Student: The target is a SufE family protein from Chloroflexota: MERLMTPKDYLETIAEDLADLTREEKLLTLRDYGEQLPPMDDTLKTEENMVPGCASATYIVCHHNPDGTLHFIGDSQSFISKGYIYVLTQAFNGCTPQELANSQDYVQAFAEKTGVRLSMIASRANVFERIYHFMQMKALAQ

The starting nanobody, numbered sequentially like the target, is: DVQLQASGGGSVQAGGSLRLSCVASQNLSGFVSRGWYRQVPGSQRERVALIIGSVPVYAGSVEGRFTISRDNAKNSIYLQMNNLKPEDSAVYYCRALLRKEYWGQGTQVTVSS

Modelled complex:
Amino acid sequence: MERLMTPKDYLETIAEDLADLTREEKLLTLRDYGEQLPPMDDTLKTEENMVPGCASATYIVCHHNPDGTLHFIGDSQSFISKGYIYVLTQAFNGCTPQELANSQDYVQAFAEKTGVRLSMIASRANVFERIYHFMQMKALAQ
Amino acid sequence: DVQLQASGGGSVQAGGSLRLSCVASQNLSGFVSRGWYRQVPGSQRERVALIIGSVPVYAGSVEGRFTISRDNAKNSIYLQMNNLKPEDSAVYYCRALLRKEYWGQGTQVTVSS
């Protein structure tokens, strides 16, 4: 049985797949990814689960699996943020807290390489990293 | 685990057409990307065509001649290859990406002058 990709390898592979897309195609891809997120139970949409500093309501919940690995679920009112959540949860679900904590450079490199982070709206320019940092905070609180 | 089975290869003369199929053991609708690579012995695999989310992307050498498509109900992706050239001769591999990369066993395409 092949092992899951590390967060580093996963993020780099996705960035490579996106390399030939136009900016508009990358945005459509994020929308398509976000459509794969299951709807979040409204009882989980609390202030404690809300990512601070996002223009659109964005939520992350963290569960610890019995083996010490992490499982995130998330939702947002923004289709772009839903796409970011999809990428981040695919990268980090099943990882250890240490792997999550050590991935800042890979998350930043992904955001830079995909180009969608460089929107003309400053608050959208760093939402991907904001969600990642909130995931780190939720993992510690558990 | 996901298993991928590639088929549809064969021998054709230049200018001909082939349609490759790849059938997955489970639904592919949630996959990050899926598509086709090809390899000539002694060379690295190269990307031919991908569907990324719902967006198709093609290598420049095949754009306009090849069309990638999918049928999620049949757990399948396809590659329609038209106006084939001898340089298209290769083993064609399907690939799907979710939490890891899954590869099919390959199907040989041979295009003669």
């Amino acid at each position: 049985m092949e092992r899951l990709m590390t967060p580093k390898d996963y993020l780099e592979t996705i960035a490579e797949d996106l390399a030939d897309l136009t900016r508009e195609e990358k945005l459509l891809t994020l929308r398509d990814y976000g459509e794969q997120l299951p709807p979040m139970d409204d009882t989980l949409k609390t202030e404690e689960n809300m990512v601070p500093g996002c223009a659109s309501a964005t939520y992350i919940v963290c569960h610890h699996n019995p083996d010490g690995t992490l499982h995130f679920i998330g939702d947002s009112q923004s289709f772009i943020s839903k796409g970011y959540i999809y990428v981040l949860t695919q990268a980090f679900n099943g990882c250890t807290p240490q792997e999550l904590a050590n991935s800042q450079d890979y998350v930043q490199a992904f955001a830079e390489k995909t180009g969608v982070r460089l929107s003309m709206i400053a608050s959208r320019a760093n939402v991907f990293e904001r969600i990642y940092h909130f995931m780190q905070m939720k993992a510690l609180a558990q | 685990d996901v298993q991928l089975q590639a088929s549809g290869g064969g021998s054709v003369q230049a200018g001909g057409s082939l349609r490759l199929s790849c059938v997955a053991s489970q639904n592919l609708s949630g996959f990050v990307s899926r598509g086709w690579y090809r390899q000539v012995p002694g060379s690295q695999r190269e990307r031919v065509a991908l569907i990324i989310g719902s967006v198709p992307v093609y290598a420049g050498s095949v754009e306009g001649r090849f069309t990638i498509s999918r049928d999620n109900a049949k757990n399948s992706i396809y590659l329609q290859m038209n106006n084939l050239k001898p340089e298209d001769s290769a083993v064609y591999y399907c690939r799907a990406l979710l939490r890891k990369e899954y590869w099919g066993q390959g199907t040989q395409v041979t295009v003669s002058s």

Tutor: Every structure and outcome here is a computed prediction, untested by experiment.

Student: The first step is L98D in CDR3, where the backbone of Leu98 hydrogen-bonds to the target's Tyr10. What's the likely effect?

Tutor: Likely no real change in binding, so the starting design remains the parent sequence. Asp98 only grazes the target's Tyr10 and Gln90, suggesting that the interface depends little on this position.

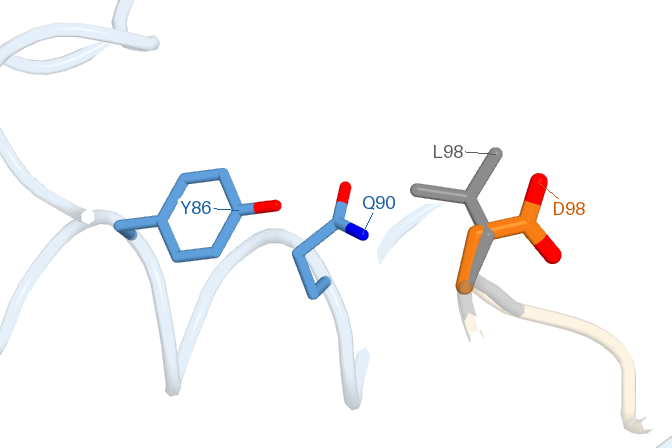
L98D near the target's Tyr86 and Gln90, with the old side chain gray, the new one orange and target residues blue. Each close-up shows one of several predicted models, with close polar atoms joined by dashes; some don't hold up in repeat predictions, and the text doesn't count them.

Student: Next is G30V/L50R/G53N. In CDR1, Gly30 makes a backbone hydrogen bond to the target's Tyr86. In CDR2, Leu50 rests on the target's Asp17, and Gly53 skims its Asp32 and Tyr33. Improvement or regression?

Tutor: A large predicted regression. Arg50 forms salt bridges with the target's Asp17 and Asp20, and Asn53 hydrogen-bonds to its Asp32. But Val30 lacks the Tyr86 bond, and the binder's Arg95 loses its salt bridge to Asp17. The new pairings may displace better ones, though no single mutation can be blamed.

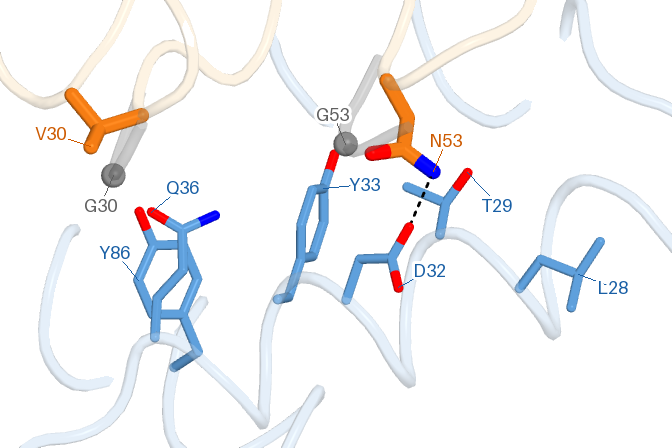
G53N and G30V with the target's Thr29, Asp32, Tyr33, Gln36 and Tyr86.

Student: Ser33 in CDR1 hydrogen-bonds to the target's Asp17. Does binding survive S33K intact?

Tutor: No, it is predicted to weaken sharply, and the binder has no reliable placement. Lysine complements aspartate in charge, but it is probably too long for a spot where a small hydroxyl already reaches.

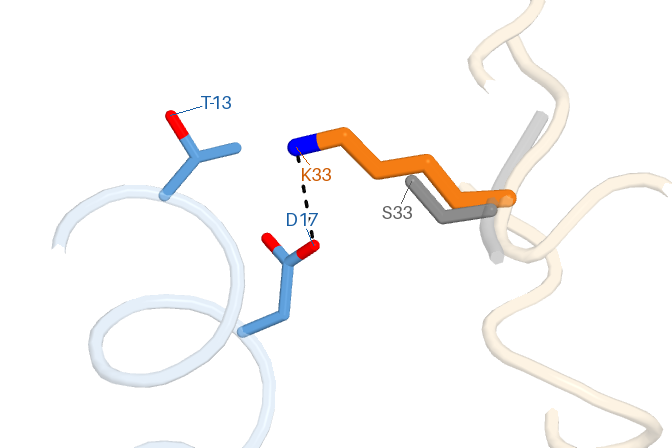
S33K beside the target's Thr13 and Asp17.

Student: Leu97 in CDR3 lies against Thr13 and Ile14 on a target helix. Would L97F make binding worse or better?

Tutor: Better, by prediction, and this becomes the parent sequence. Phe97 keeps those contacts and also reaches the target's Met5 and Tyr10. The broad ring probably covers this largely nonpolar patch more fully, outweighing the loss of the backbone bond from the binder's Leu98.

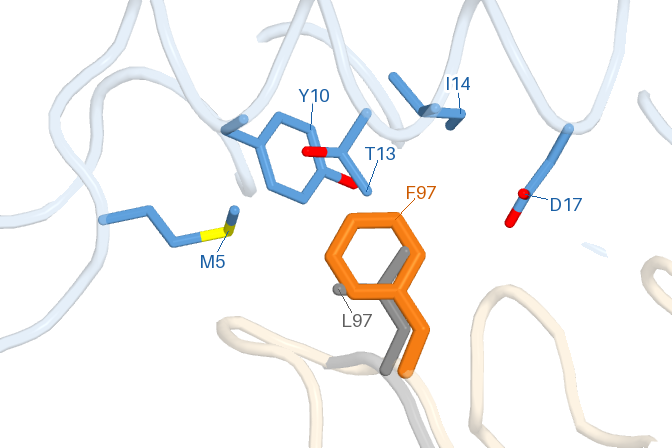
L97F among the target's Met5, Tyr10, Thr13 and Ile14.

Student: Ile52 in CDR2 sits against the target's Asp17 and Leu21. Does I52N compromise binding relative to the parent sequence?

Tutor: Yes, severely, in the prediction. Asn52 hydrogen-bonds to the backbone of Asp17 and, through its own backbone, to the target's Thr29, but it leaves Leu21. Polar bonds seem a poor substitute for nonpolar packing here, perhaps because they must compete with water.

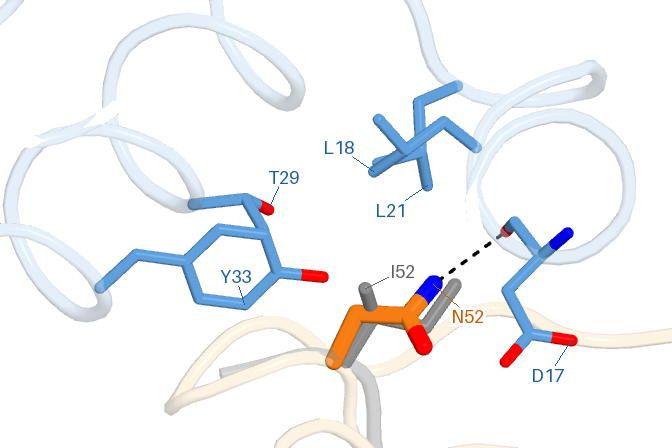
I52N with the target's Asp17, Leu18, Leu21 and Thr29.

Student: The binder's Phe97 covers the target's Met5, Tyr10, Thr13 and Ile14. Does F97N raise, lower or preserve binding?

Tutor: It lowers predicted binding greatly, leaving no dependable binding position. A small polar amide probably cannot replace the ring on that patch.

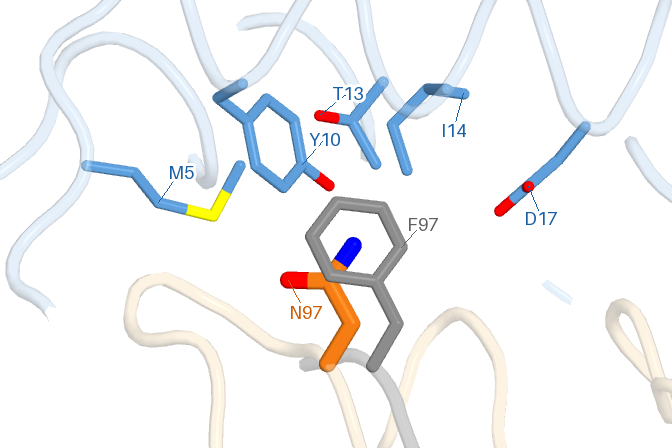
F97N facing the target's Met5, Tyr10, Thr13 and Ile14.

Student: Val32 in CDR1 touches the target's Tyr10, Ile14 and Tyr86, and its backbone hydrogen-bonds to the target's Tyr33. What's the likely effect of V32P?

Tutor: Likely no real change, so the parent sequence stays. Pro32 keeps the backbone bond and leans on Tyr33 and Tyr86, while the binder's Gly30 loses its bond to Tyr86. Valine's particular shape seems dispensable.

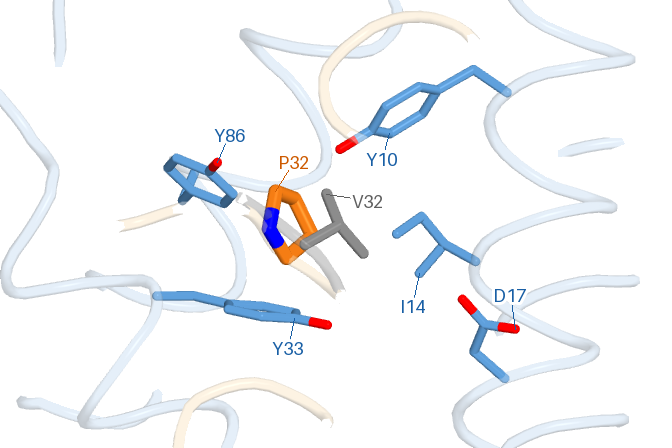
V32P with the target's Tyr10, Ile14, Tyr33 and Tyr86.

Student: Arg99 in CDR3 lies against the target's Leu4 and Gln90, and hydrogen-bonds to the backbone of its Gln90 and Asn93. Is R99T an improvement or a regression?

Tutor: Neither; it is predicted to perform on par and is not kept. Thr99 merely brushes the target, and the binder's Lys100 loses a salt bridge to the target's Glu2. Arginine's contacts may be worth little because fixing such a flexible side chain has a cost.

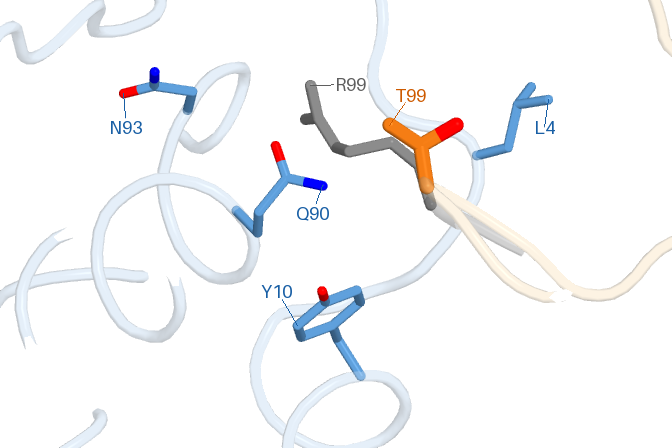
R99T near the target's Leu4, Tyr10, Gln90 and Asn93.

Student: Now I52V/G53D/F97G. The binder's Ile52 contacts the target's Asp17 and Leu21, Gly53 skims its Asp32 and Tyr33, and Phe97 covers the patch around Ile14. Does binding survive intact?

Tutor: Yes, predicted binding is about level, but the binder sits differently, and the parent sequence stays. Gly97 hardly reaches the target. Val52 now meets the target's Ile14, Asp17 and Leu18, while Asp53 hydrogen-bonds to its Tyr10 and Tyr86. These contacts may make up for the missing ring, so this doesn't show that glycine would be tolerated alone.

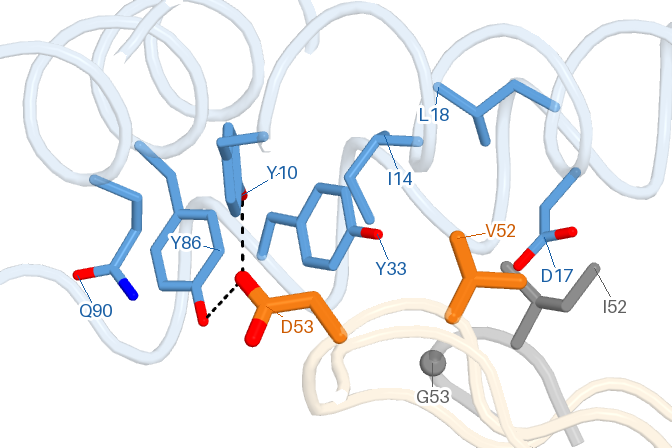
I52V and G53D with the target's Tyr10, Ile14, Asp17, Leu18, Tyr33 and Tyr86.

Student: With the binder's Phe97 still on the target's Met5, Tyr10, Thr13 and Ile14, would F97A alone make binding worse or better?

Tutor: Far worse, as modelled, with no trustworthy placement. Alanine is nonpolar but tiny, so the parent's binding arrangement appears to need bulk here.

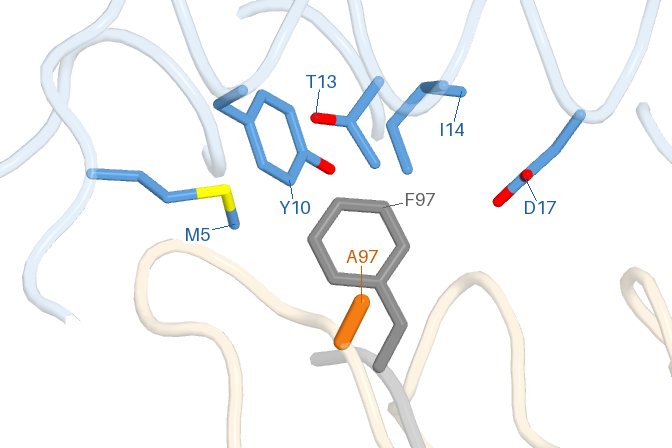
F97A opposite the target's Met5, Tyr10, Thr13 and Ile14.

Student: Arg95 in CDR3 forms a salt bridge with the target's Asp17. Does R95N compromise binding?

Tutor: Yes, the predicted loss is large. Asn95 makes no lasting contact with the target, and the binder's Val32, Lys100 and Glu101 lose contacts too. Short, neutral asparagine cannot supply the salt bridge, which probably steadies the surrounding interface.

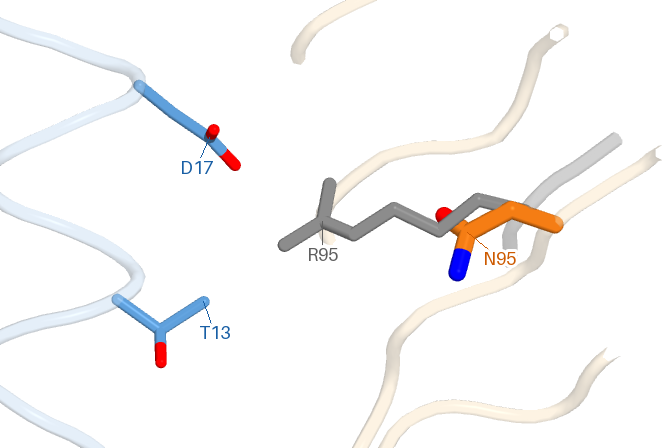
R95N near the target's Thr13 and Asp17.

Student: Ser54 in CDR2 hydrogen-bonds to the target's Asp32 through both backbone and side chain. Does S54R raise, lower or preserve binding?

Tutor: It lowers predicted binding markedly. Arg54 gains a salt bridge to Asp32, but gives up serine's hydrogen bonds and comes close to the target's Arg31. Repulsion between the arginines may add to the cost.

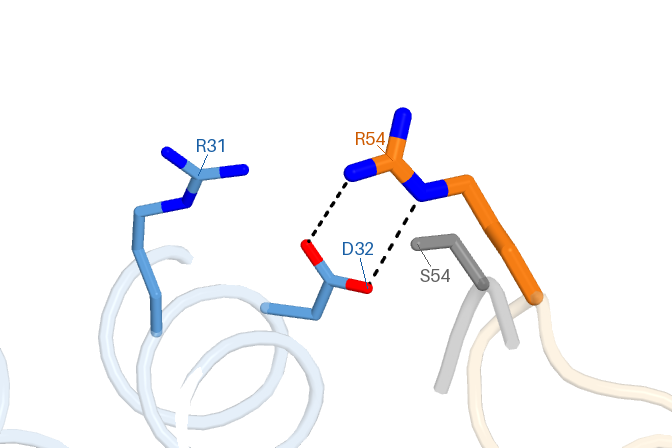
S54R beside the target's Arg31 and Asp32.

Student: In the binder, Gly30 bonds to the target's Tyr86, Ile52 contacts its Asp17 and Leu21, and Lys100 in CDR3 pairs with its Glu2 and touches Met5. What's the likely effect of G30I/I52P/K100N?

Tutor: Likely a loss in binding. Ile30 lacks the Tyr86 bond, Pro52 rests only on the target's Leu18, and Asn100 hydrogen-bonds to the backbone of its Arg3. The lost CDR1 and CDR2 contacts could be responsible, but the mutations can't be judged separately.

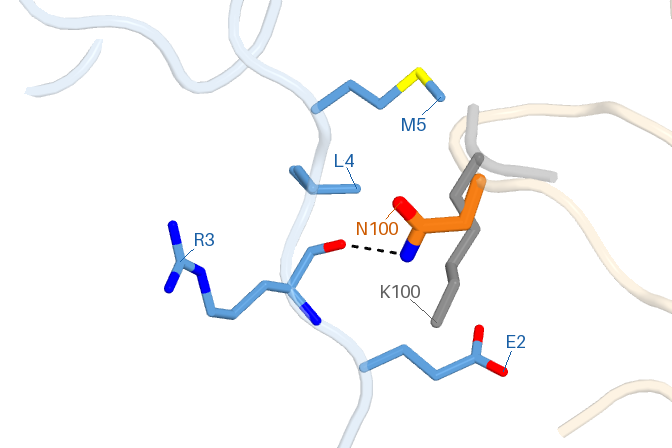
K100N alongside the target's Glu2, Arg3, Leu4 and Met5.

Student: The binder's Leu50 rests on the target's Asp17. Is L50I an improvement or a regression?

Tutor: A large predicted regression. Ile50 scarcely reaches Asp17, and the binder's Arg99 and Lys100 lose contacts as well. Isoleucine branches closer to the backbone and may fit poorly, though the contacts don't fully explain so large a drop.

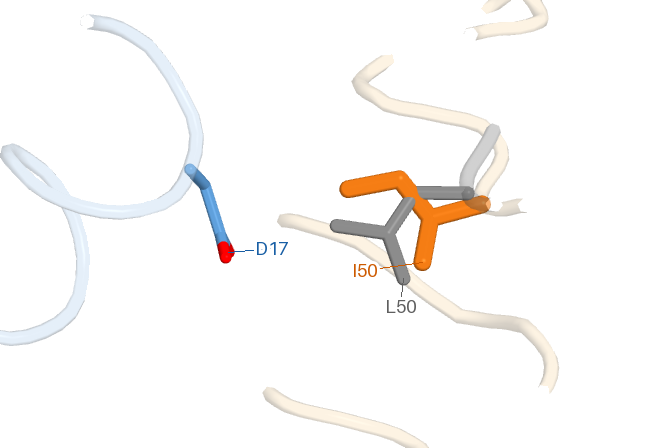
L50I next to the target's Asp17.

Student: The binder's Val32 touches the target's Tyr10, Ile14 and Tyr86, with a backbone bond to its Tyr33. Does binding survive V32A intact?

Tutor: Yes, and it is predicted to improve, making this the parent sequence. Ala32 keeps the bond and nestles against Tyr33, while the binder's Val57 gains contact with the target's Leu21. A smaller side chain may let the loop settle better. Proline makes similar contacts without a gain, so the explanation is tentative.

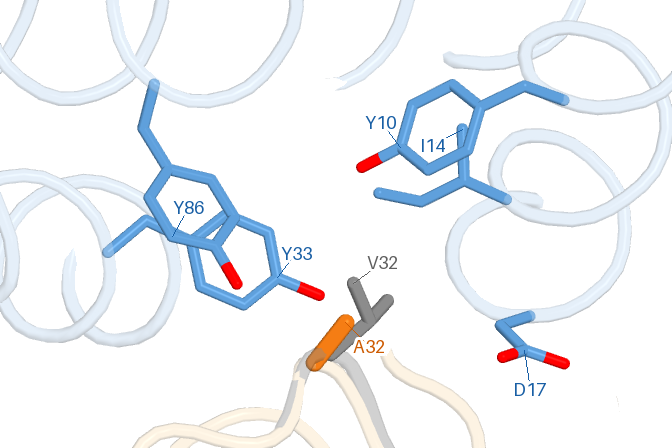
V32A with the target's Tyr10, Ile14, Tyr33 and Tyr86.

Student: The binder's Leu50 and Ile52 flank the target's Asp17, Ile52 also touches Leu21, and Phe97 covers the patch around Ile14. Would L50M/I52M/F97Y make binding worse or better?

Tutor: Worse, by prediction. Met50 stays on Asp17, Met52 extends to the target's Leu18 and Thr29, and Tyr97 adds a hydrogen bond to Asp17. Meanwhile the binder's Ser33 loses its own bond to that aspartate. Crowding around Asp17 is a plausible cause, though no mutation is isolated.

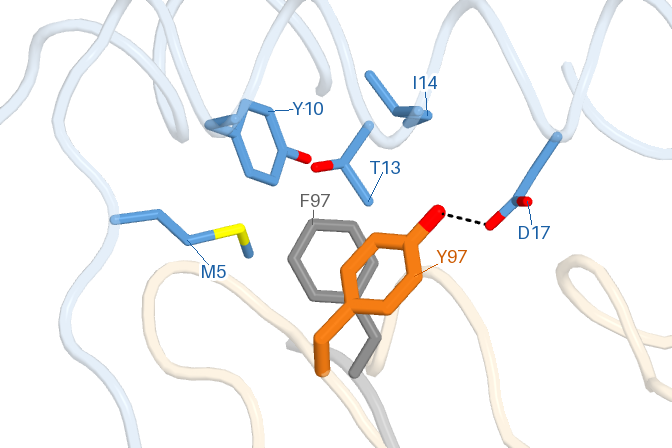
F97Y with the target's Met5, Tyr10, Thr13, Ile14 and Asp17.

Student: Val57 in CDR2 touches the target's Leu21. In CDR3, Lys100 pairs with the target's Glu2 and touches its Met5, while Glu101 rests on its Thr13. Does V57L/K100N/E101V compromise binding?

Tutor: No, it's a predicted improvement and becomes the parent sequence. Leu57 spans the target's Asp20 and Leu21. Asn100 hydrogen-bonds to Glu2 and to the backbone of the target's Arg3 and Met5, while Val101 makes little contact and Phe97 leaves Met5. Wider packing and a better hold on the target's N-terminal loop may both help. K100N also appears in a combination predicted to be weaker, so the credit belongs to the set.

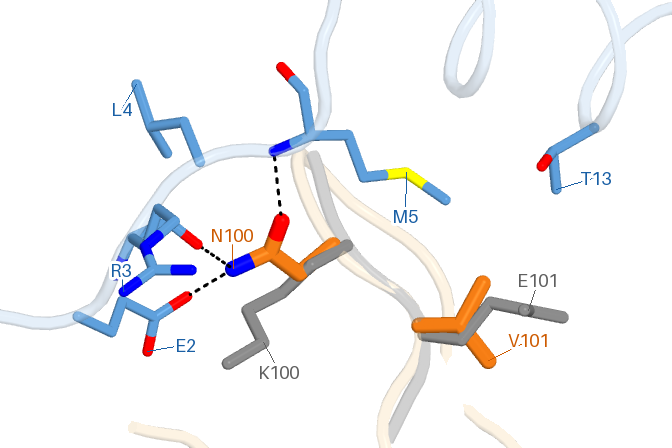
K100N and E101V with the target's Glu2, Arg3, Leu4, Met5 and Thr13.

Student: Which design comes out best overall?

Tutor: The one carrying V32A/V57L/L97F/K100N/E101V, which has a confidently modelled interface and is predicted to bind far better than the start: DVQLQASGGGSVQAGGSLRLSCVASQNLSGFASRGWYRQVPGSQRERVALIIGSVPLYAGSVEGRFTISRDNAKNSIYLQMNNLKPEDSAVYYCRAFLRNVYWGQGTQVTVSS

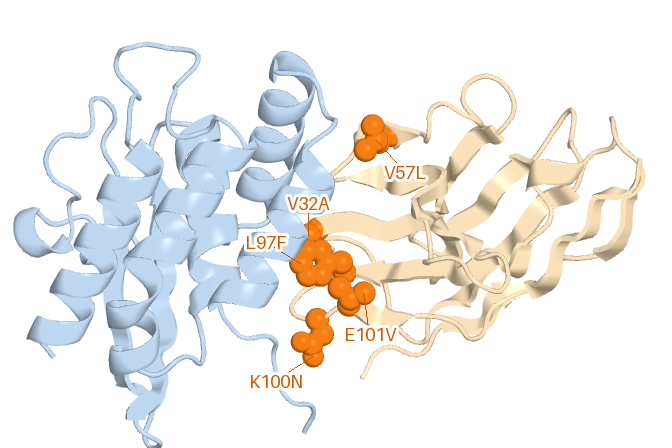
The whole final complex, with the target pale blue, the binder pale orange and side chains that differ from the start as orange spheres.

Student: What does this target want from a binder?

Tutor: The predictions favor a close fit around the target's Asp17, with the binder's Arg95 supplying charge, Ser33 a small hydrogen-bonding group and Leu50 the packing. On either side they favor nonpolar cover: Phe97 over the target's Tyr10, Thr13 and Ile14, and Ile52 against its Leu21. Small residues suit the contacts with the next helix, where the binder's Ala32 meets the target's Tyr33 and Ser54 bonds to its Asp32.

Leu57 and Asn100 are favored as part of a combination with Val101. Gly30 and the framework's Arg47, which pairs with the target's Asp20, persist in the best design, though neither is changed alone. Binder positions 98 and 99 appear more forgiving.

The predictions argue against long positive side chains at binder positions 33 and 54, even with an aspartate nearby. They also disfavor isoleucine at 50, asparagine at 52 or 95, and a small residue at 97 without compensating changes. An added salt bridge or hydrogen bond is a poor trade when it disturbs contacts that already fit.